# Exploring side-chain replacements in a minibinder for LrpC

The target is the HTH-type transcriptional regulator LrpC.

Target sequence: MDVTDYRIIEILQKDGRISMKDLGKIVGLTSPAVSERVKRLEESGVIEGYKAIVNPDALGRVIKAFIHIALPSDKYELFLETARKDPRIVECHHITGDDCSLLKVIVKDMYELENVIDSIKSIGTTKTSVILSTPIQTKSIL

Starting binder sequence: MSEEEEREAEAAADRERRSLNLQLLLLVQRALRAESVEERQAAYDEMVEKRAEIERRGAANPRIGLSPPVLSFDPATNFLTVEIEVKPR

The predicted pose of the binder on its target:
Amino acid sequence: MDVTDYRIIEILQKDGRISMKDLGKIVGLTSPAVSERVKRLEESGVIEGYKAIVNPDALGRVIKAFIHIALPSDKYELFLETARKDPRIVECHHITGDDCSLLKVIVKDMYELENVIDSIKSIGTTKTSVILSTPIQTKSIL
Amino acid sequence: MSEEEEREAEAAADRERRSLNLQLLLLVQRALRAESVEERQAAYDEMVEKRAEIERRGAANPRIGLSPPVLSFDPATNFLTVEIEVKPR
Repeated sequence: MDVTDYRIIEILQKDGRISMKDLGKIVGLTSPAVSERVKRLEESGVIEGYKAIVNPDALGRVIKAFIHIALPSDKYELFLETARKDPRIVECHHITGDDCSLLKVIVKDMYELENVIDSIKSIGTTKTSVILSTPIQTKSIL
Repeated sequence: MSEEEEREAEAAADRERRSLNLQLLLLVQRALRAESVEERQAAYDEMVEKRAEIERRGAANPRIGLSPPVLSFDPATNFLTVEIEVKPR
């Protein structure tokens, strides 16, 4: 990857809907030339895709929490399948430590949060922390 | 004890655990929505009372499986810590 490729990636992280014409003007390339670079970055997997960023508060999902769960290794696959099916669980990470998984949940109220905790408590010990605020949400990685 | 009595005892403990946990979470929600340090302190003080209740009930009935929460509040910084632990039965 050269300097121009890095500039393209930085711009696309800020505006994924920018036209190839406008992107080309910024980086000093014709539309076909910048389009070819973007296509190569997509095909190589440097750019994994494009997604809308949604504000959960605007959808009424105003409660956010992290849940750590420590569970026996023989229950991990069942737990993971359960987590995949639950739309309230938006991230699941297997982290170093006491066979721990870290979940991020986004729900509408505390009744729903309690229900998530209850739905997984038989599998392992849970520790729940409610997110007070998110002062830094997502930043460009360049 | 019959299988039916065991199931009923477990169901009752489940209902009590869920009720206590929900009551604590609603106090956390009150602290999140607080518009002043005084309001957050008041919610926190009730969480401390709820922790004592959770401790008493868990000692009386281990089937509940709800540990006393980890709590702290610093009114000078407005930092609140609430960690809720639920153990499998």

All structures and binding effects described here are computed predictions, not measurements.

## p.Leu25Phe

Q: What verdict would you give p.Leu25Phe?

A: Unfavourable; predicted binding goes down from the starting design. Leu25, in the binder's first helix, rests against the target's helical Met110, Leu113 and Glu114. Phenylalanine reaches further, to target Ile117, Thr128 and Val130, but both it and binder Leu22 lose touch with Glu114. The larger ring may disturb the fit between the helices.

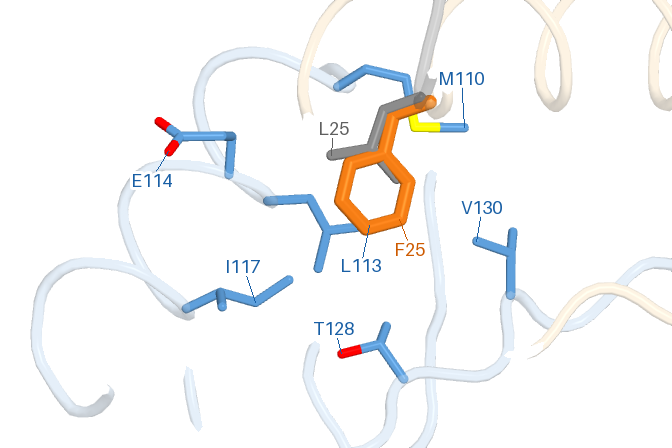
Close-up of p.Leu25Phe, with the old side chain in grey, the new in orange and target residues including Met110, Leu113 and Glu114 in blue. In every panel, a dashed line is a polar contact in that particular model; the description keeps to bonds found in a majority of the models.

## p.Leu25Asn

Q: Could you say whether p.Leu25Asn is a favourable change?

A: No, it is predicted to be strongly unfavourable. The binder can no longer be placed reliably on the target. A polar amide is probably a poor substitute for leucine beside the target's hydrophobic Met110 and Leu113.

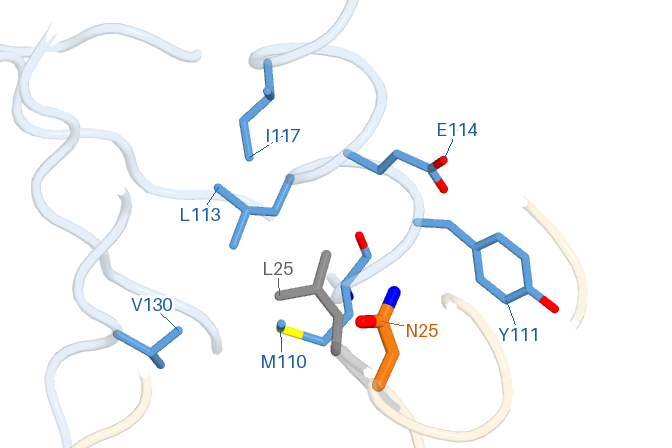
The p.Leu25Asn replacement near target Met110, Leu113 and Glu114.

## p.Leu25Ile

Q: If we swap in p.Leu25Ile, is the binder expected to hold on any differently?

A: Yes, it loses much of its predicted hold, and its placement is uncertain. Isoleucine matches leucine in size and greasiness but branches closer to the backbone, which suggests that shape matters here too. Leu25 stays.

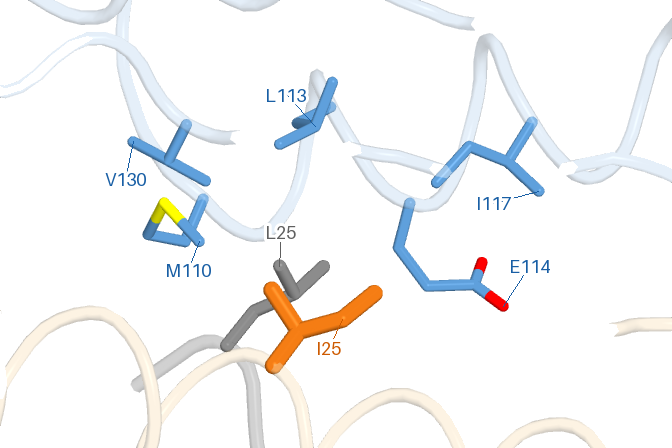
The p.Leu25Ile replacement beside target Met110, Leu113 and Glu114.

## p.Leu26Phe

Q: Quick check on p.Leu26Phe: gain, loss or wash?

A: A predicted loss. Leu26, in the binder's first helix, only grazes target Met110 and Tyr111, while phenylalanine presses against both. However, binder Leu22 and Val28 lose Met110, and binder Leu25 loses target Leu113. The ring seems to gain its contacts at its neighbours' expense.

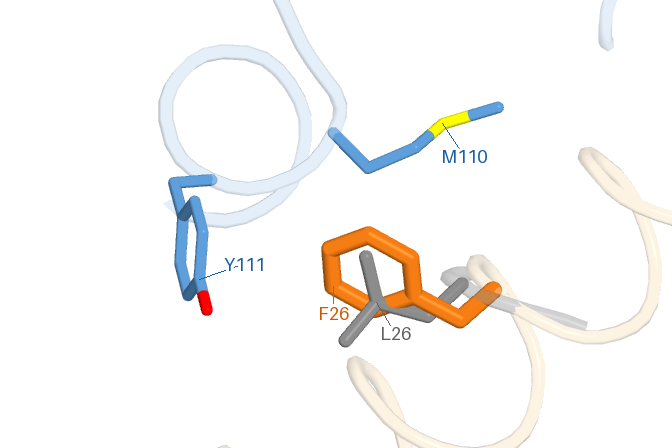
The p.Leu26Phe replacement with target Met110 and Tyr111.

## p.Ile84Val

Q: How does modelled binding with p.Ile84Val compare with the working design?

A: It is predicted to be about the same. This position in the binder's second strand makes a backbone-to-backbone hydrogen bond with target Thr128. Valine keeps that bond, which may explain why the smaller side chain matters little. The working design retains Ile84.

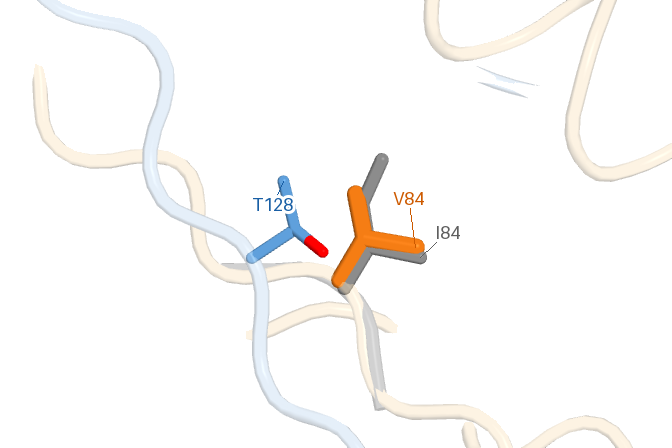
The p.Ile84Val replacement next to target Thr128.

## p.Leu32Arg

Q: Is this binder improved by p.Leu32Arg?

A: It appears so; predicted binding rises, and Arg32 joins the working design. Both side chains lean from the binder's first helix onto target Leu132. Arginine's hydrocarbon stem could preserve that packing while its charged tip meets water, but the contacts alone do not explain the gain.

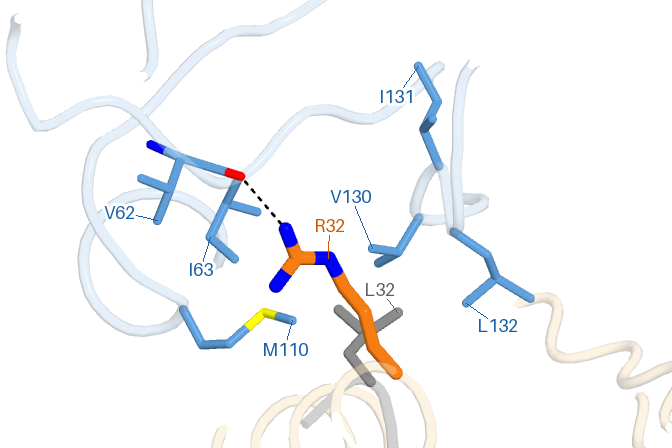
The p.Leu32Arg replacement near target Val62, Ile63 and Leu132.

## p.Asn21Thr, p.Thr81Ser and p.Lys87Pro

Q: What is the verdict on p.Asn21Thr, p.Thr81Ser and p.Lys87Pro together?

A: Neutral; predicted binding is essentially flat, and the variant is set aside. On the binder, helix position 21 still meets target Glu114, strand position 81 has no lasting contact, and loop position 87 still skims target Thr125.

Elsewhere, binder Asp14 gains a salt bridge to target Lys121 but approaches the like-charged Asp118. Binder Arg17 loses its bridge to Asp118 and its packing against Lys121, and binder Pro88 leaves target Ser122. These shifts may cancel out.

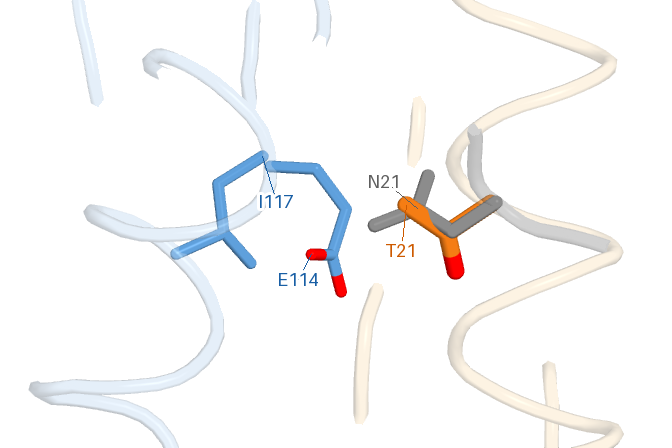
The p.Asn21Thr replacement with target Glu114 and Ile117.

## p.Ala9Leu

Q: Would you call p.Ala9Leu a favourable change?

A: No, the prediction is unfavourable. Neither residue at this early position in the binder's first helix makes lasting contact with the target, so the interface offers no explanation.

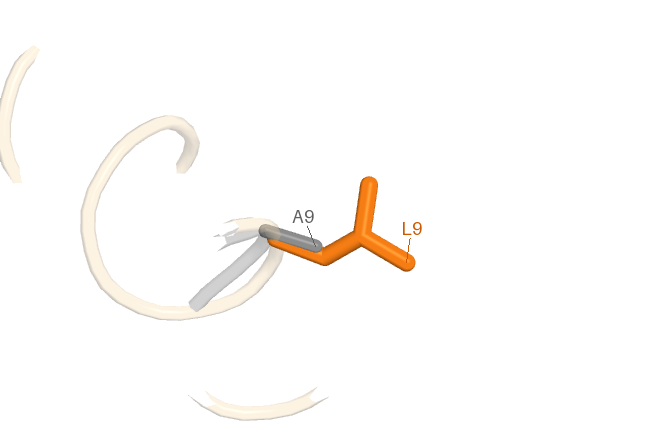
The p.Ala9Leu replacement, with no target residue close enough to draw.

## p.Pro88Ala

Q: With p.Pro88Ala swapped in, does the modelled binder hold on any differently?

A: Yes, it is predicted to hold on better, and Ala88 is carried forward. Proline in this binder loop lies against target Ser122, Gly124 and Thr125. Alanine keeps the Gly124 contact and adds a backbone hydrogen bond to Thr125. Unlike proline, it has a backbone NH and no constraining ring, either of which could enable that bond.

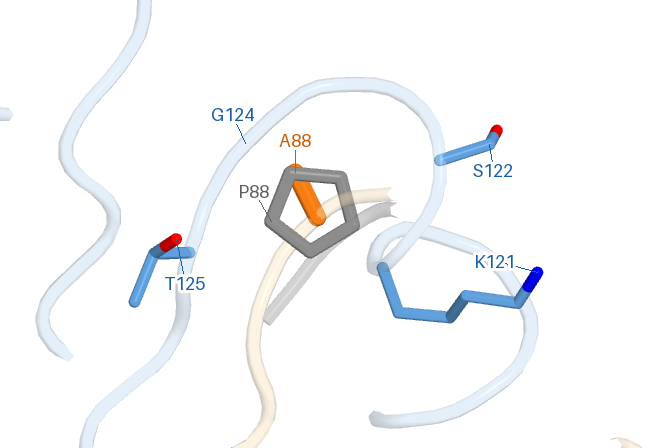
The p.Pro88Ala replacement beside target Ser122, Gly124 and Thr125.

## p.Arg40Ala

Q: Quick check on p.Arg40Ala: gain, loss or wash?

A: A large predicted loss, with no dependable bound arrangement. Arg40, in the binder's second helix, only brushes target Leu132, so direct contact hardly accounts for this. It may instead support the binder's own fold.

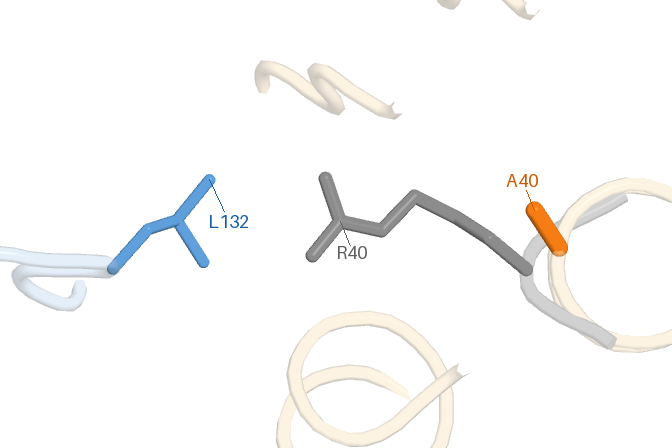
The p.Arg40Ala variant laid onto the earlier design's pose, near target Leu132.

## p.Val28Leu, p.Arg32Pro and p.Arg40Trp

Q: How does the variant with p.Val28Leu, p.Arg32Pro and p.Arg40Trp compare with the working design?

A: It is predicted to bind far more weakly. Binder position 28 keeps target Val130 but loses Met110, position 32 loosens against target Leu132, and position 40 loses its faint contact there. Proline tends to disrupt helices, making it a suspect, but this variant cannot separate the replacements.

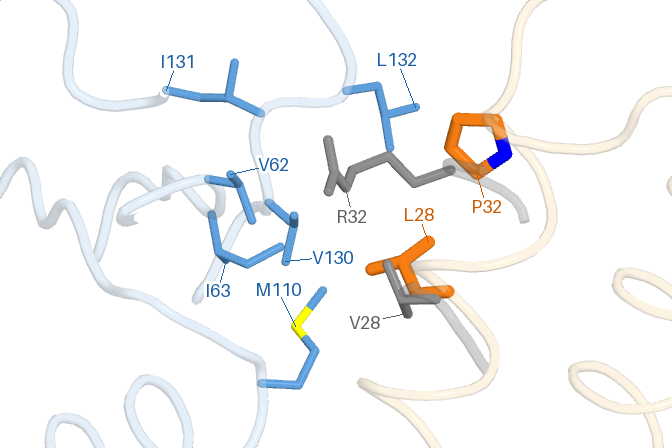
The p.Arg32Pro and p.Val28Leu replacements near target Met110, Val130 and Leu132.

## p.Arg17Tyr, p.Val28Thr and p.Ala88Ser

Q: Is the binder improved by p.Arg17Tyr, p.Val28Thr and p.Ala88Ser?

A: It appears not; predicted binding worsens sharply. In the binder's first helix, Tyr17 still touches target Lys121 but lacks arginine's salt bridge to Asp118. The more polar Thr28 keeps target Val130 but loses Met110, and binder Leu25 loses target Leu113.

Binder Ser88 adds hydrogen bonds to the target backbone at Lys121 and Ser122, binder Arg32 adds one at target Val62, and binder Val86 gains contact with Lys121. Lost hydrophobic packing may outweigh these additions, though no single replacement can be blamed.

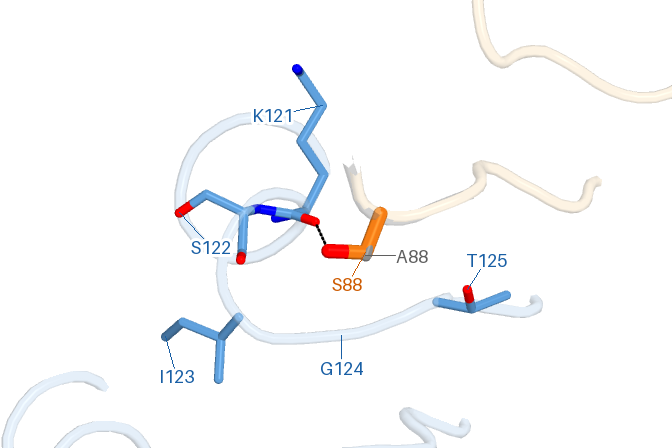
The p.Ala88Ser replacement with target Lys121, Ser122, Gly124 and Thr125.

## p.Lys87Leu

Q: What verdict does p.Lys87Leu get?

A: Unfavourable; predicted binding falls steeply. Lysine in this binder loop lightly touches target Lys121 and Thr125, while leucine grazes only Thr125. The salt bridge with target Glu114 shifts from binder Arg18 to Arg17, and binder Arg32 gains a hydrogen bond to target Val62's backbone. The harm may be indirect, since the local contacts explain little.

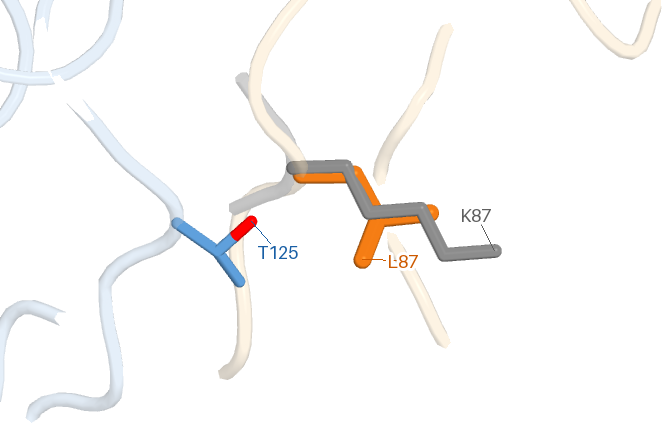
The p.Lys87Leu replacement next to target Thr125.

## p.Arg18Asn

Q: Could you say whether p.Arg18Asn is favourable?

A: No, it is computed to be highly unfavourable, and no reliable complex emerges. Arg18, in the binder's first helix, lies against target Glu114 and Asp118 and forms salt bridges with both. Short, uncharged asparagine presumably cannot serve this acidic patch as well.

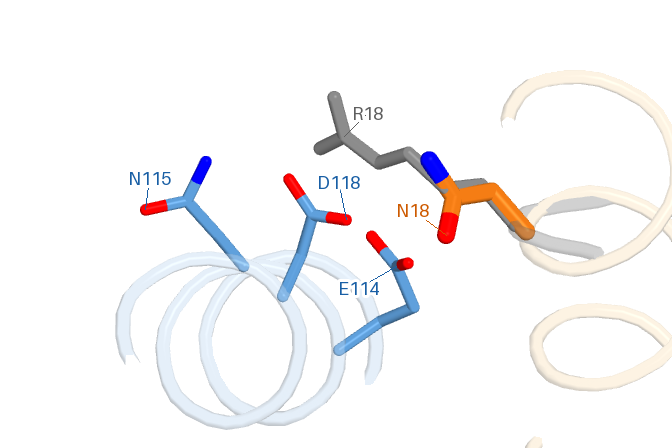
The p.Arg18Asn variant laid onto the earlier design's pose, near target Glu114, Asn115 and Asp118.

## p.Glu8Arg, p.Asn21Thr and p.Gln29Glu

Q: If we swap in p.Glu8Arg, p.Asn21Thr and p.Gln29Glu, does the predicted hold change?

A: Yes, the binder is expected to hold on better, and all three first-helix replacements enter the working design. Position 8 still has no lasting target contact, 21 still meets target Glu114, and 29 still meets target Met110. These unchanged contacts do not explain the gain, and no replacement can take the credit alone.

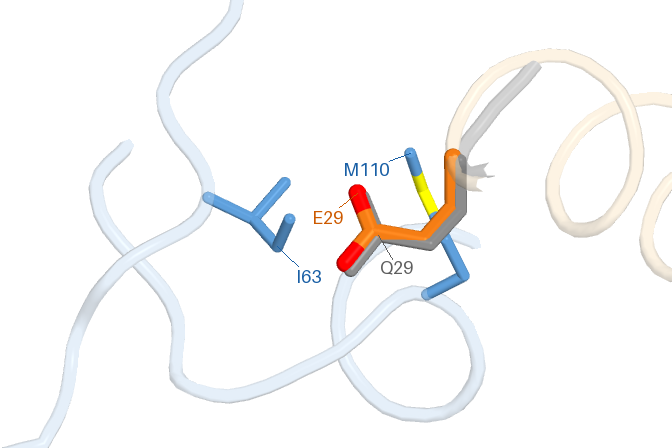
The p.Gln29Glu replacement beside target Ile63 and Met110.

## p.Leu25Tyr

Q: Quick check on p.Leu25Tyr: gain, loss or wash?

A: A large predicted loss. Tyrosine keeps target Met110 and Leu113 and reaches Thr128 and Val130 but, like phenylalanine, gives up Glu114. Its bulky ring and polar hydroxyl probably sit poorly in a site that suits leucine.

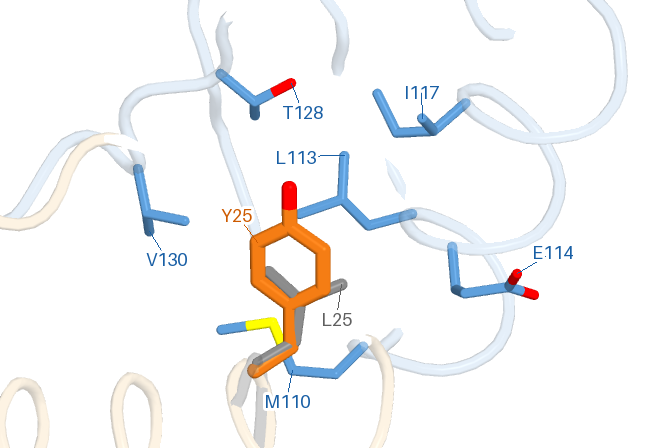
The p.Leu25Tyr replacement among target Met110, Leu113, Glu114, Thr128 and Val130.

## p.Arg17Asp

Q: How does modelled binding with p.Arg17Asp compare with the working design?

A: It is predicted to be much the same, so Arg17 stays. In the working design, this binder arginine now rests against the like-charged target Lys121 without bridging to Asp118. Aspartate removes that repulsion but scarcely reaches Lys121, which gains a salt bridge from binder Asp14 and a backbone hydrogen bond with binder Arg89. Better electrostatics may simply offset lost packing.

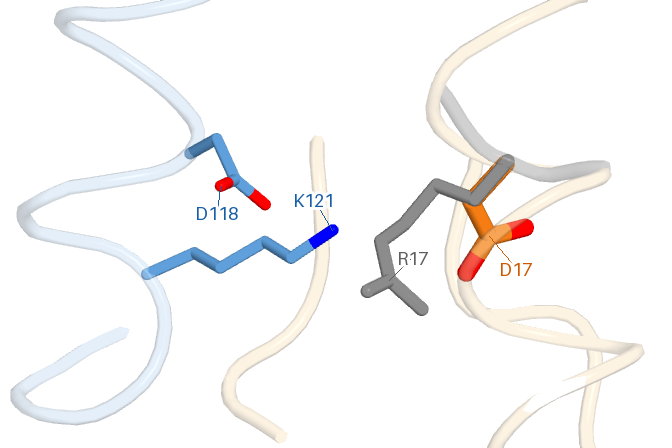
The p.Arg17Asp replacement with target Asp118 and Lys121.

## The resulting design

The best design carries p.Glu8Arg, p.Asn21Thr, p.Gln29Glu, p.Leu32Arg and p.Pro88Ala. It is predicted to bind far better than the starting design, and its interface is modelled with confidence.

Final binder sequence: MSEEEERRAEAAADRERRSLTLQLLLLVERARRAESVEERQAAYDEMVEKRAEIERRGAANPRIGLSPPVLSFDPATNFLTVEIEVKAR

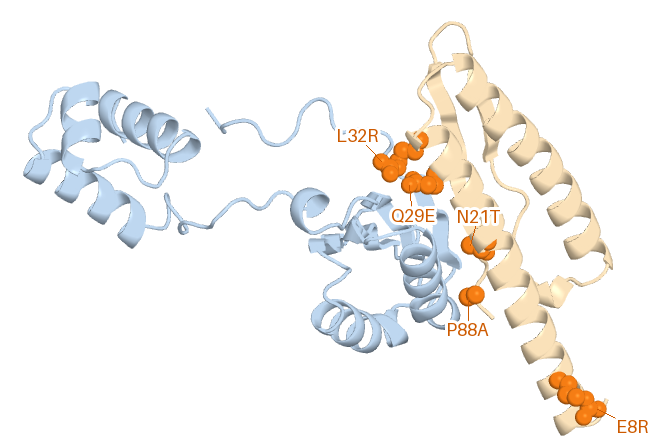
The whole final complex, with the target in pale blue, the binder in pale orange and side chains that differ from the start as orange spheres.

## What LrpC wants from a binder

The predictions favour a helix that covers target Met110 with aliphatic side chains: binder Leu22, Leu25, Leu26 and Val28. Position 25 is especially selective, preferring leucine to every aromatic, polar or beta-branched alternative tried. Alongside, position 18 favours a long, positive side chain facing target Glu114 and Asp118, and position 32 prefers arginine to leucine beside target Leu132.

The binder's second strand pairs with the target's backbone, Ile84 with Thr128 and Val86 with Thr126, and valine serves about as well at 84. In the following binder loop, alanine is favoured over proline at 88, apparently because it extends the hydrogen bonding to target Thr125.

The predictions argue against aromatic rings at binder positions 25 and 26, and for keeping binder Arg40 and Lys87 despite their faint target contacts. Extra contacts seem to offer little when they disturb the packing already in place.